Redesigning an antibody against a TfoX/Sxy family protein

The surface covered by this antibody spanned strands, loops and part of a helix on a TfoX/Sxy family protein from Bacillaceae. All structures and changes in binding were computed, not measured.

Target sequence: MSAEEKYNQIAEQLKVTENASKGSMFGAKCIKINRKVFAMFFKDEMVFKLPPERQQQVLALEGVHHFEPMPGRPMKDWISVPHQGQWEELALEALNFIKVNA

Starting antibody Fv: VH: EVQLQQFGAELVKPGASVKISCKASGYFSIYNDIDWVKQSHGKSLEWIGDIFPRDGDTVYNQKFKGKATLTVDKSSSTAYMELRSLTSEDTAIYYCARQEGIYGSHWGQGTSVTVSS VL: DIVMTQSPSSLSVSAGEKVTMSCKSSQSLLDDDEIFNYLAWYQQKPGQPPKLLISGAGYRASGVPDRFTGSGSGTDFTLTISSVQAEDLAVYYCQNQEDDTATFGAGTKLELK

Computed backbone of the complex, before any changes:
């Protein structure tokens, strides 16, 4: 399954199960809850807004890095993850994080 | 390098539909959408929705759901917007645009749609 | 919806003068990380499509001259043209970049005397 196909599957699942919605940010696909973005698809990776303690755990994985929409300018709390096997869990965690802090 | 080509003007009757095109010259990006924007004469801009060329996925402004339908033909590198059930309120210039990250935006020249009773 | 209010509605100035124009949003456009403001400025010359000038409140788009400066944060934003040129005759729109229902202001028309 391609990265984009996996992303689309997750986005559709969250629309049905969590009442999430699809959106666009900087020309890239994103997923929203209550009008707030919690996940994006960018350069074949998913990008998640995560709690700080989860960020540290996830960043320990190979290839995981802070999201940088501009070179040298990482966005706080946004983590880019190349590993498709992690995406479903992280998407739900990000959704719940945004939902609580809204 | 990448240009969005829109053509001319459409004169249509109330109640009809119109389908307008936005042809991308050069290379499609799988990570960038194509946005559609309405501008009524002498007025501000309204975002209609976007479409992702790779898989045809769409996001619509709620105001335009049921009014606009976005599609893409990858073989011709052309995006389309169909407007249905036209009224005088749909008379406007319609732009397609492509966002390239934070720094860039490319706009077509616009297609003027006139709904004449 | 986020309402974008621009002022003044029009400006008439001589070439070489400095101009400022205001854009106010009904809600903060500063992101949750307080790093980035979701505010764009567009220039639209007569008979032309809009052209992106400023993204993120203060980042000039590619090819935009240094005389264009975006500033502000939260709900209050300013576009400044340090020395107006004849080619700057246009309507200037601000836009909320934060969500997909992108909301534009009504515009500020810049005219030359």
């Amino acid at each position: 399954m391609s990265a984009e196909e996996k992303y689309n599957q997750i986005a559709e699942q969250l629309k049905v199960t969590e009442n999430a919605s699809k959106g666009s940010m900087f020309g890239a696909k994103c997923i929203k809850i209550n009008r707030k973005v919690f996940a994006m698809f960018f350069k074949d990776e998913m990008v998640f807004k995560l709690p700080p303690e989860r960020q540290q755990q996830v960043l320990a994985l190979e290839g995981v890095h802070h999201f940088e929409p501009m070179p040298g300018r990482p966005m706080k709390d946004w983590i880019s993850v190349p590993h498709q096997g992690q995406w479903e869990e992280l998407a739900l965690e990000a959704l719940n994080f945004i939902k609580v802090n809204a | 390098e990448v240009q969005l080509q829109q053509f001319g003007a459409e004169l249509v009757k109330p109640g009809a539909s119109v389908k307008i095109s936005c042809k991308a010259s050069g290379y499609f990006s799988i990570y960038n959408d194509i946005d559609w924007v309405k501008q009524s004469h002498g007025k501000s801009l309204e975002w209609i929705g976007d479409i992702f060329p790779r898989d045809g996925d769409t996001v619509y402004n709620q105001k335009f759901k049921g009014k606009a339908t976005l599609t893409v033909d990858k073989s011709s590198s052309t995006a389309y917007m169909e407007l249905r059930s036209l009224t005088s309120e749909d008379t406007a210039i319609y732009y397609c645009a492509r966002q390239e990250g934070i720094y860039g935006s490319h706009w077509g020249q616009g297609t003027s749609v006139t709904v004449s009773s | 919806d986020i309402v974008m209010t621009q002022s003044p509605s029009s400006l008439s100035v001589s070439a070489g003068e400095k101009v400022t124009m205001s854009c106010k949003s009904s809600q903060s456009l500063l992101d949750d990380d307080e790093i980035f403001n979701y505010l764009a400025w567009y220039q639209q010359k007569p008979g032309q499509p809009p052209k992106l000038l400023i993204s993120g409140a203060g980042y000039r788009a590619s090819g935009v001259p240094d005389r264009f400066t975006g500033s502000g944060s939260g709900t209050d934003f300013t576009l400044t043209i340090s020395s107006v040129q004849a080619e700057d005759l246009a309507v200037y729109y601000c836009q909320n970049q934060e969500d997909d229902t992108a909301t534009f202001g009504a515009g500020t028309k810049l005219e030359l005397k």

The heavy chain (HC) and light chain (LC) variable domains were each numbered sequentially. Every round modified the running best, initially the starting design, which could not be placed reliably on the target.

Round 1 changed R to H at HC position 54, in CDR-H2, where the arginine's contacts were unknown. The mutation was predicted to make the antibody bind worse and was dropped. Its placement remained uncertain, leaving no structural explanation.

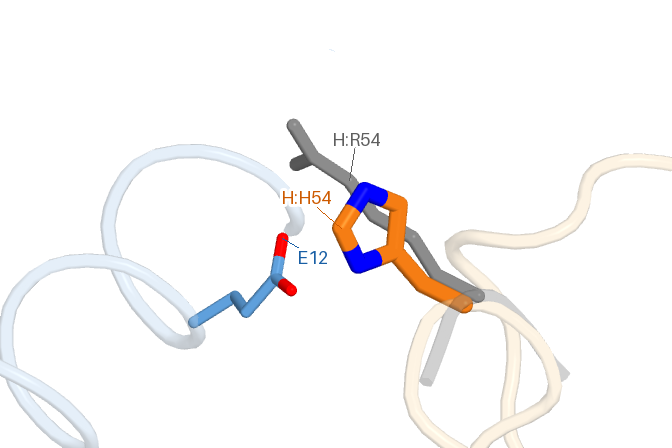
HC R to H at position 54 near target E12, with the old binder overlaid on the new pose, the old side chain gray, the new orange and target residues blue. In every panel, a dashed line is a polar contact in that particular model; the text counts only contacts that most of the models share.

Round 2 changed D to G at LC position 33, in CDR-L1, again with no known contacts. Introducing glycine greatly increased predicted affinity, giving a new running best with a well-defined pose. LC G33 only grazed target K76 and D77. Removing a negative charge near target D77, or freeing the backbone, may have let the loop settle.

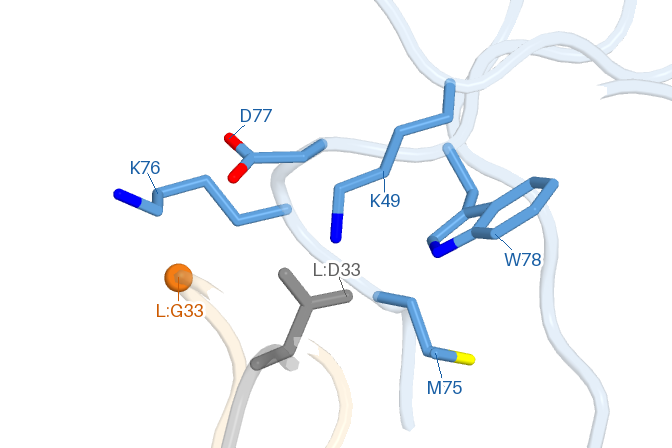
LC D to G at position 33, with target K76, D77 and W78.

Round 3 changed R to K at HC position 54, where the arginine now formed salt bridges with target E4 and D44. This variant fell far short of the running best in predicted binding and lost its defined pose. Charge alone seemed insufficient: arginine's broad guanidinium group can span carboxylates that lysine or histidine may not.

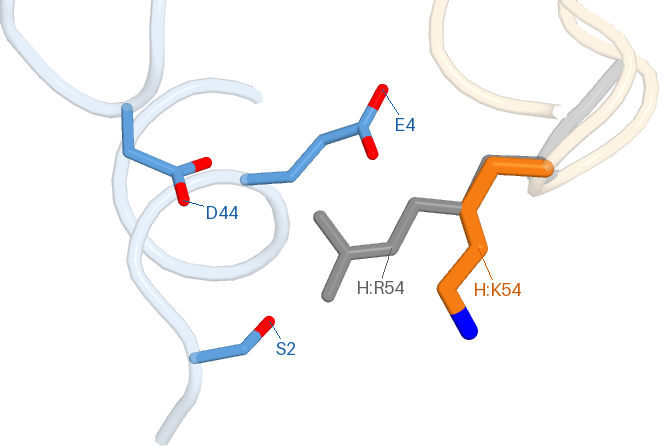
HC R to K at position 54, overlaid on the earlier pose, with target E4 and D44.

Round 4 combined Y to N at HC position 31, D to L at LC position 31 and Y to I at LC position 59. HC Y31 had rested against target K43 and D44, hydrogen-bonding to the latter. LC D31 had paired with target K49 and hydrogen-bonded to W78, while LC Y59 lay against target M70 and R73. Predicted affinity decreased sharply. No reliable pose emerged, and the loss could not be apportioned.

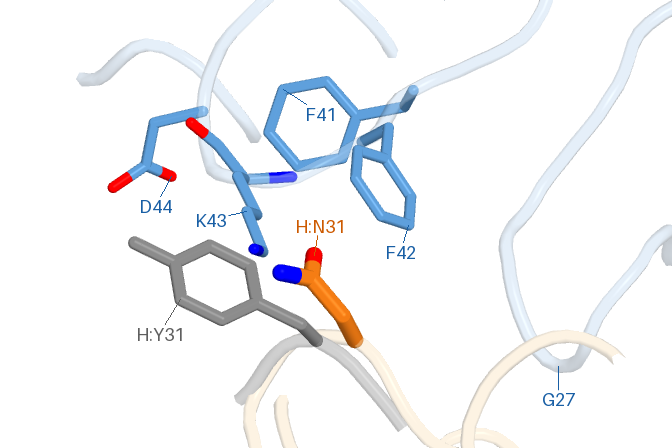
HC Y to N at position 31, with target F42, K43 and D44.

Round 5 changed I to L at HC position 102, Y to F at HC position 103 and D to F at LC position 31, the partner of target K49. HC I102 had touched target F26, P69 and M70, and HC Y103 target M70 and P71. Modelled binding deteriorated greatly. HC L102 lost target M70, and HC F103 lost P71. LC F31 met target M25, M75 and W78, while LC D32 took over the salt bridge. The added hydrophobic contact apparently could not offset the losses.

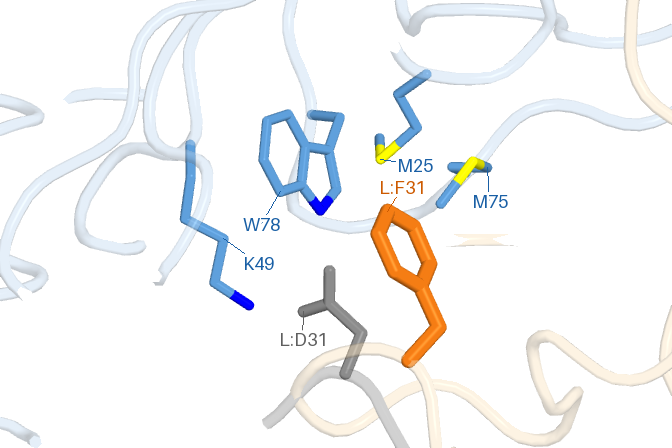
LC D to F at position 31, with target M25, K49, M75 and W78.

Round 6 paired Y to F at HC position 31, beside target K43 and D44, with D to G at HC position 55. HC D55 had hydrogen-bonded to target N8 and paired with K29, despite lying near E4. The mutations were predicted to make binding far worse. The pose became uncertain, possibly because both removed polar bonding groups.

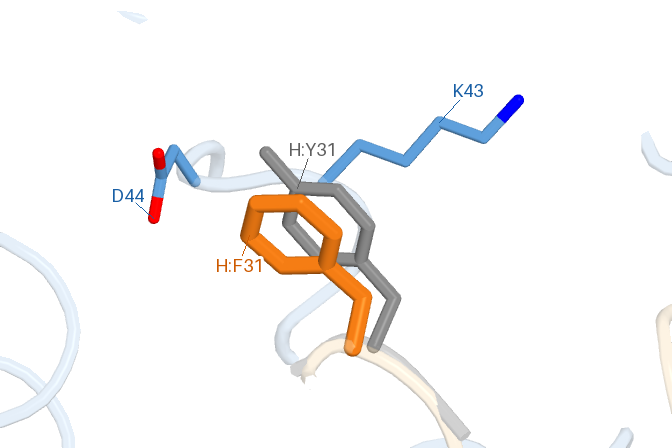
HC Y to F at position 31, with target K43 and D44.

Round 7 changed E to K at LC position 98 and D to E at LC position 100. LC E98 had brushed target M25, K32, K36 and V37, and LC D100 had paired with target K32. Introducing both greatly decreased predicted affinity, leaving no dependable pose. A lysine facing target lysines plausibly caused repulsion, though it was not tested alone.

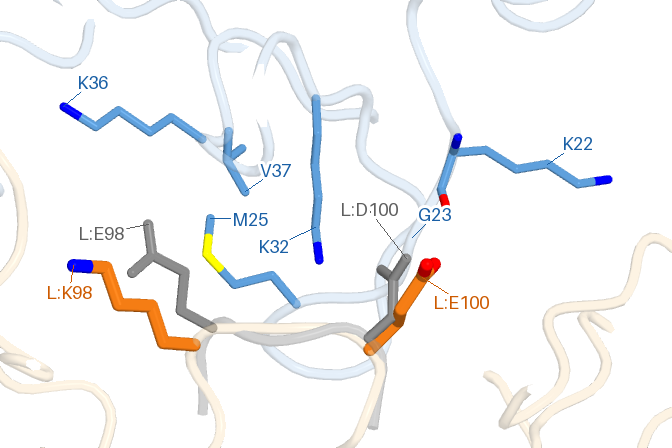
LC E to K at position 98 and D to E at position 100, with target K32 and K36.

Round 8 changed F to L at HC position 52, which had lain against target A28 and K29, and D to R at LC position 31, opposite target K49. The variant badly underperformed the running best in predicted binding and could not be placed. Either the lost ring or the reversed charge could have been responsible.

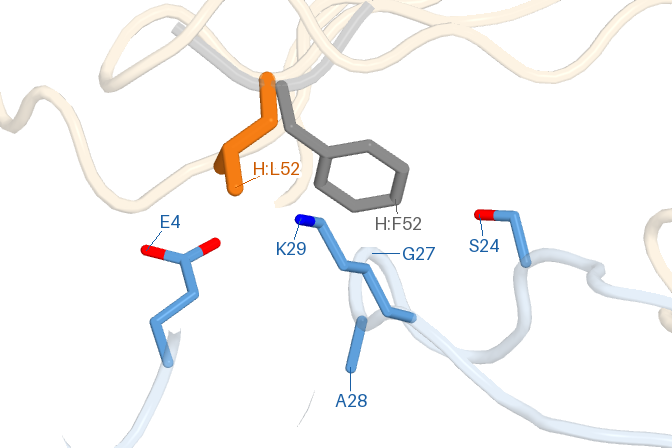
HC F to L at position 52, overlaid on the earlier pose, with target A28 and K29.

Round 9 changed F to Y at LC position 36, whose ring nestled against target F26, P69 and M75. Predicted affinity fell steeply, and the pose was lost. In this version of the antibody, the hydrophobic patch may have accommodated a hydroxyl poorly.

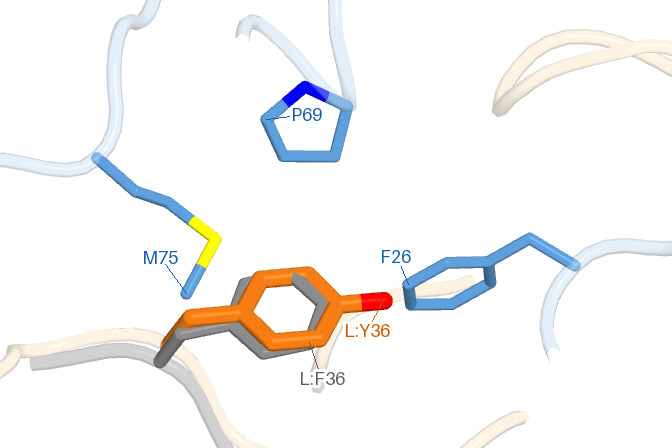
LC F to Y at position 36, overlaid on the earlier pose, with target F26, P69 and M75.

Round 10 combined Y to F at HC position 31, removing the hydroxyl near target D44, with I to D at LC position 35, which had no lasting target contact. Modelled binding improved, and both mutations were kept. HC F31 skimmed target G27, A28 and F42, LC D35 still made no stable contact, and HC D33 lost a backbone hydrogen bond to target G27. These contacts did not explain the gain, but the result cast suspicion on the loss of HC D55 in round 6.

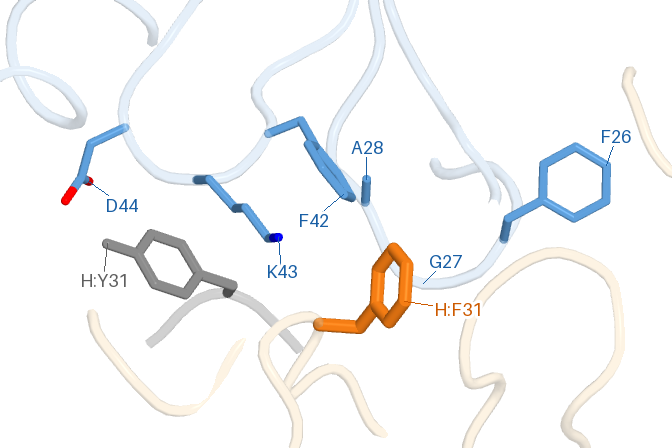
HC Y to F at position 31, with target G27, A28, F42 and D44.

Round 11 changed E to S at LC position 34, F to Y at LC position 36 and Y to L at LC position 38. LC E34 had lain along target M75, K76 and W78, hydrogen-bonding to the backbone of K76 and D77. Both rings had touched target F26, and LC Y38 also met M25. The mutations were predicted to make binding much worse. LC S34 lost those hydrogen bonds, LC Y36 moved to target P69 and M75, and LC L38 kept only target M25. The loop's grip had probably loosened at both sites.

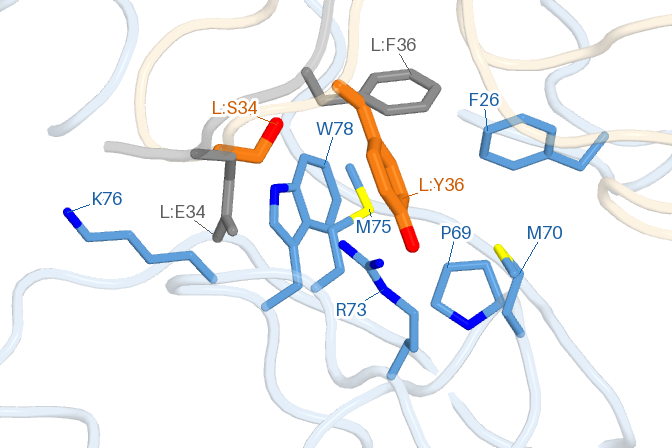
LC E to S at position 34 and F to Y at position 36, with target F26, M75 and K76.

Round 12 changed D to S at HC position 33, which sat against target G27. Introducing serine increased predicted affinity, and it was carried forward. The backbone hydrogen bond to target G27 returned, and HC R54 gained contact with target E4. A small, neutral side chain probably allowed a close approach without burying a charge.

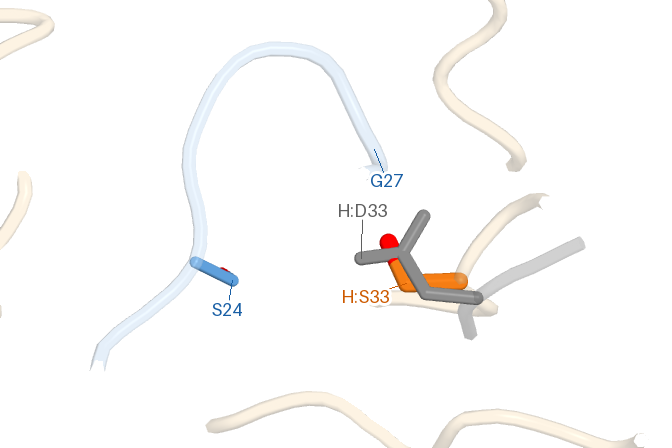
HC D to S at position 33, with target S24 and G27.

Round 13 changed G to R at HC position 101, whose backbone hydrogen-bonded to that of target F26. The variant roughly matched the running best in predicted binding and was not kept. The arginine lost that bond and only brushed target F26, so the contacts left its tolerance unexplained.

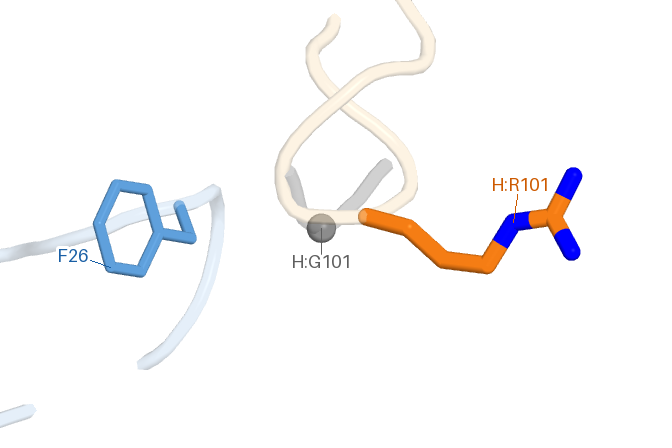
HC G to R at position 101, with target F26.

Round 14 combined N to G at HC position 32, Q to V at HC position 99 and F to Y at LC position 36. Both HC residues had lightly touched target F26 and G27, while LC F36 met target F26 and M75. Predicted affinity increased, making this the running best. HC G32 grazed target G27, HC V99 settled against it, and HC V59 gained contact with target S24. LC Y36 kept the ring's partners. A snugger fit around target G27 may have helped, though no mutation could be credited individually. The tyrosine's effect apparently depended on its surroundings.

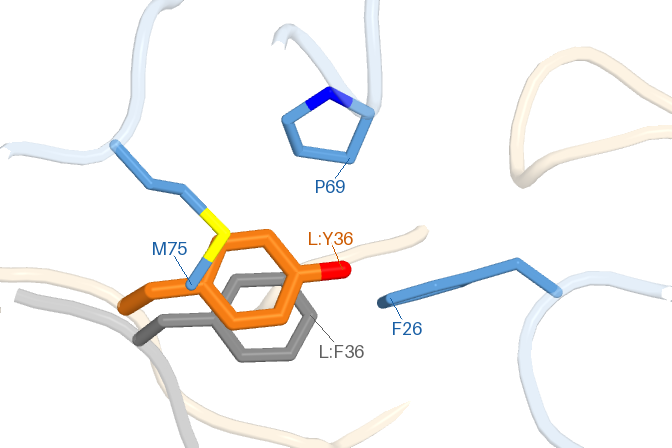
LC F to Y at position 36, with target F26, P69 and M75.

Round 15 changed I to L at HC position 102, D to L at LC position 31 and E to S at LC position 34. These residues had engaged, respectively, target F26, P69 and M70; target K49 and W78; and the target's M75 to W78 stretch. Modelled binding deteriorated. HC L102 kept its partners, but LC L31 traded polar bonds for contact with target M75 and W78, and LC S34 retained only target M75. The lost polar network was the likeliest cause.

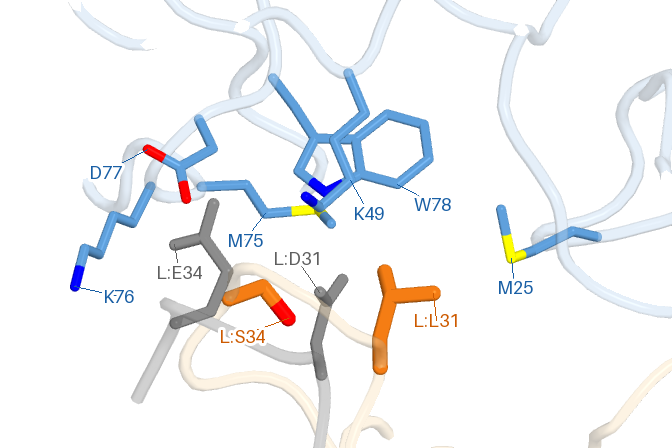
LC D to L at position 31 and E to S at position 34, with target K49, K76 and W78.

Round 16 changed Y to R at LC position 59, beside target M70 and R73, and D to E at LC position 100, the partner of target K32. Together they were predicted to make binding worse. LC E100 preserved the salt bridge, whereas LC R59 lost the ring's packing and brought positive charge near target R73, suggesting repulsion.

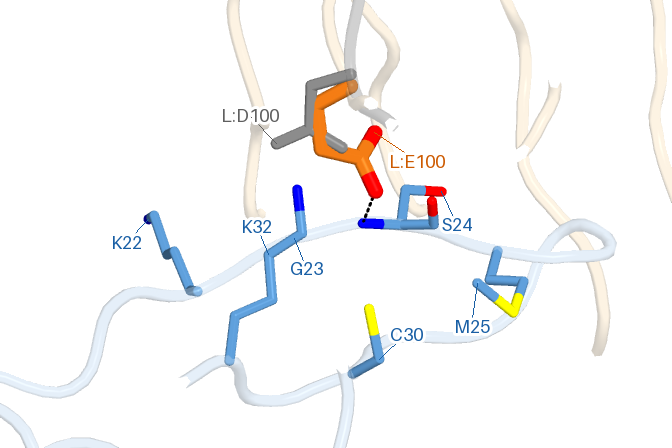
LC D to E at position 100, with target K22 and K32.

Round 17 changed only Y to R at LC position 59, against target M70 and R73. Introducing it decreased predicted affinity. The arginine touched target M70 but again faced R73, and HC Y103 lost target P71. This mutation alone could therefore account for the previous round's decline, probably through repulsion and poorer packing.

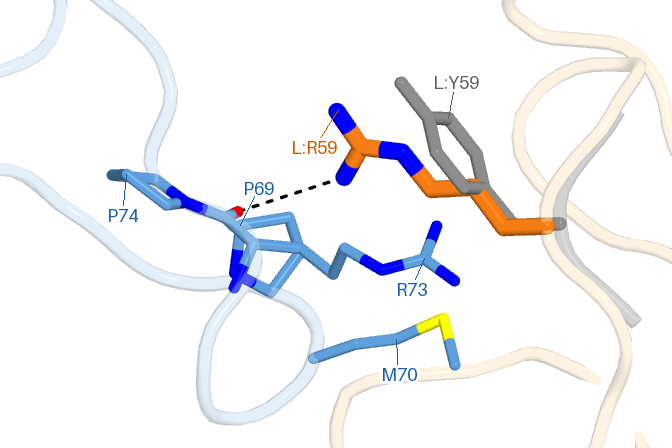
LC Y to R at position 59, with target M70 and R73.

The best design overall came from round 14 and was predicted to bind far better than the start, with a well-defined interface. It carried Y to F, N to G, D to S and Q to V at HC positions 31, 32, 33 and 99, and D to G, I to D and F to Y at LC positions 33, 35 and 36.

Final design: VH: EVQLQQFGAELVKPGASVKISCKASGYFSIFGSIDWVKQSHGKSLEWIGDIFPRDGDTVYNQKFKGKATLTVDKSSSTAYMELRSLTSEDTAIYYCARVEGIYGSHWGQGTSVTVSS VL: DIVMTQSPSSLSVSAGEKVTMSCKSSQSLLDDGEDYNYLAWYQQKPGQPPKLLISGAGYRASGVPDRFTGSGSGTDFTLTISSVQAEDLAVYYCQNQEDDTATFGAGTKLELK

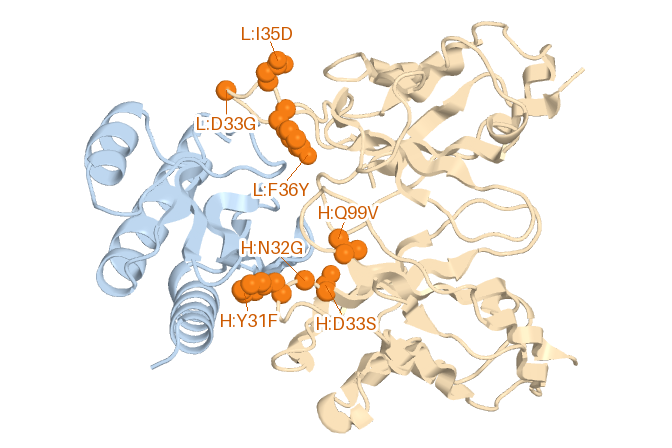
The final complex, with the target pale blue, the binder pale orange and side chains that differ from the start as orange spheres.

Against this target, the predictions favored hydrophobic cover for M25, F26, P69, M70, P71 and M75, supplied by HC I102 and Y103 and by aromatic rings at LC positions 36, 38 and 59. They favored small, neutral residues at HC position 33, against target G27, and LC position 33, beside target K76 and D77. Around this core, the favored design set HC D55 and D57 against target K29, LC D31 against target K49 and LC D100 against target K32, with LC E34 holding the backbone of target K76 and D77. The acidic target pair E4 and D44 was best served by arginine at HC position 54. The predictions argued against replacing that arginine, even with lysine, or placing positive charge beside target R73 and, less certainly because those mutations came in groups, against stripping the carboxylates from LC positions 31 and 34.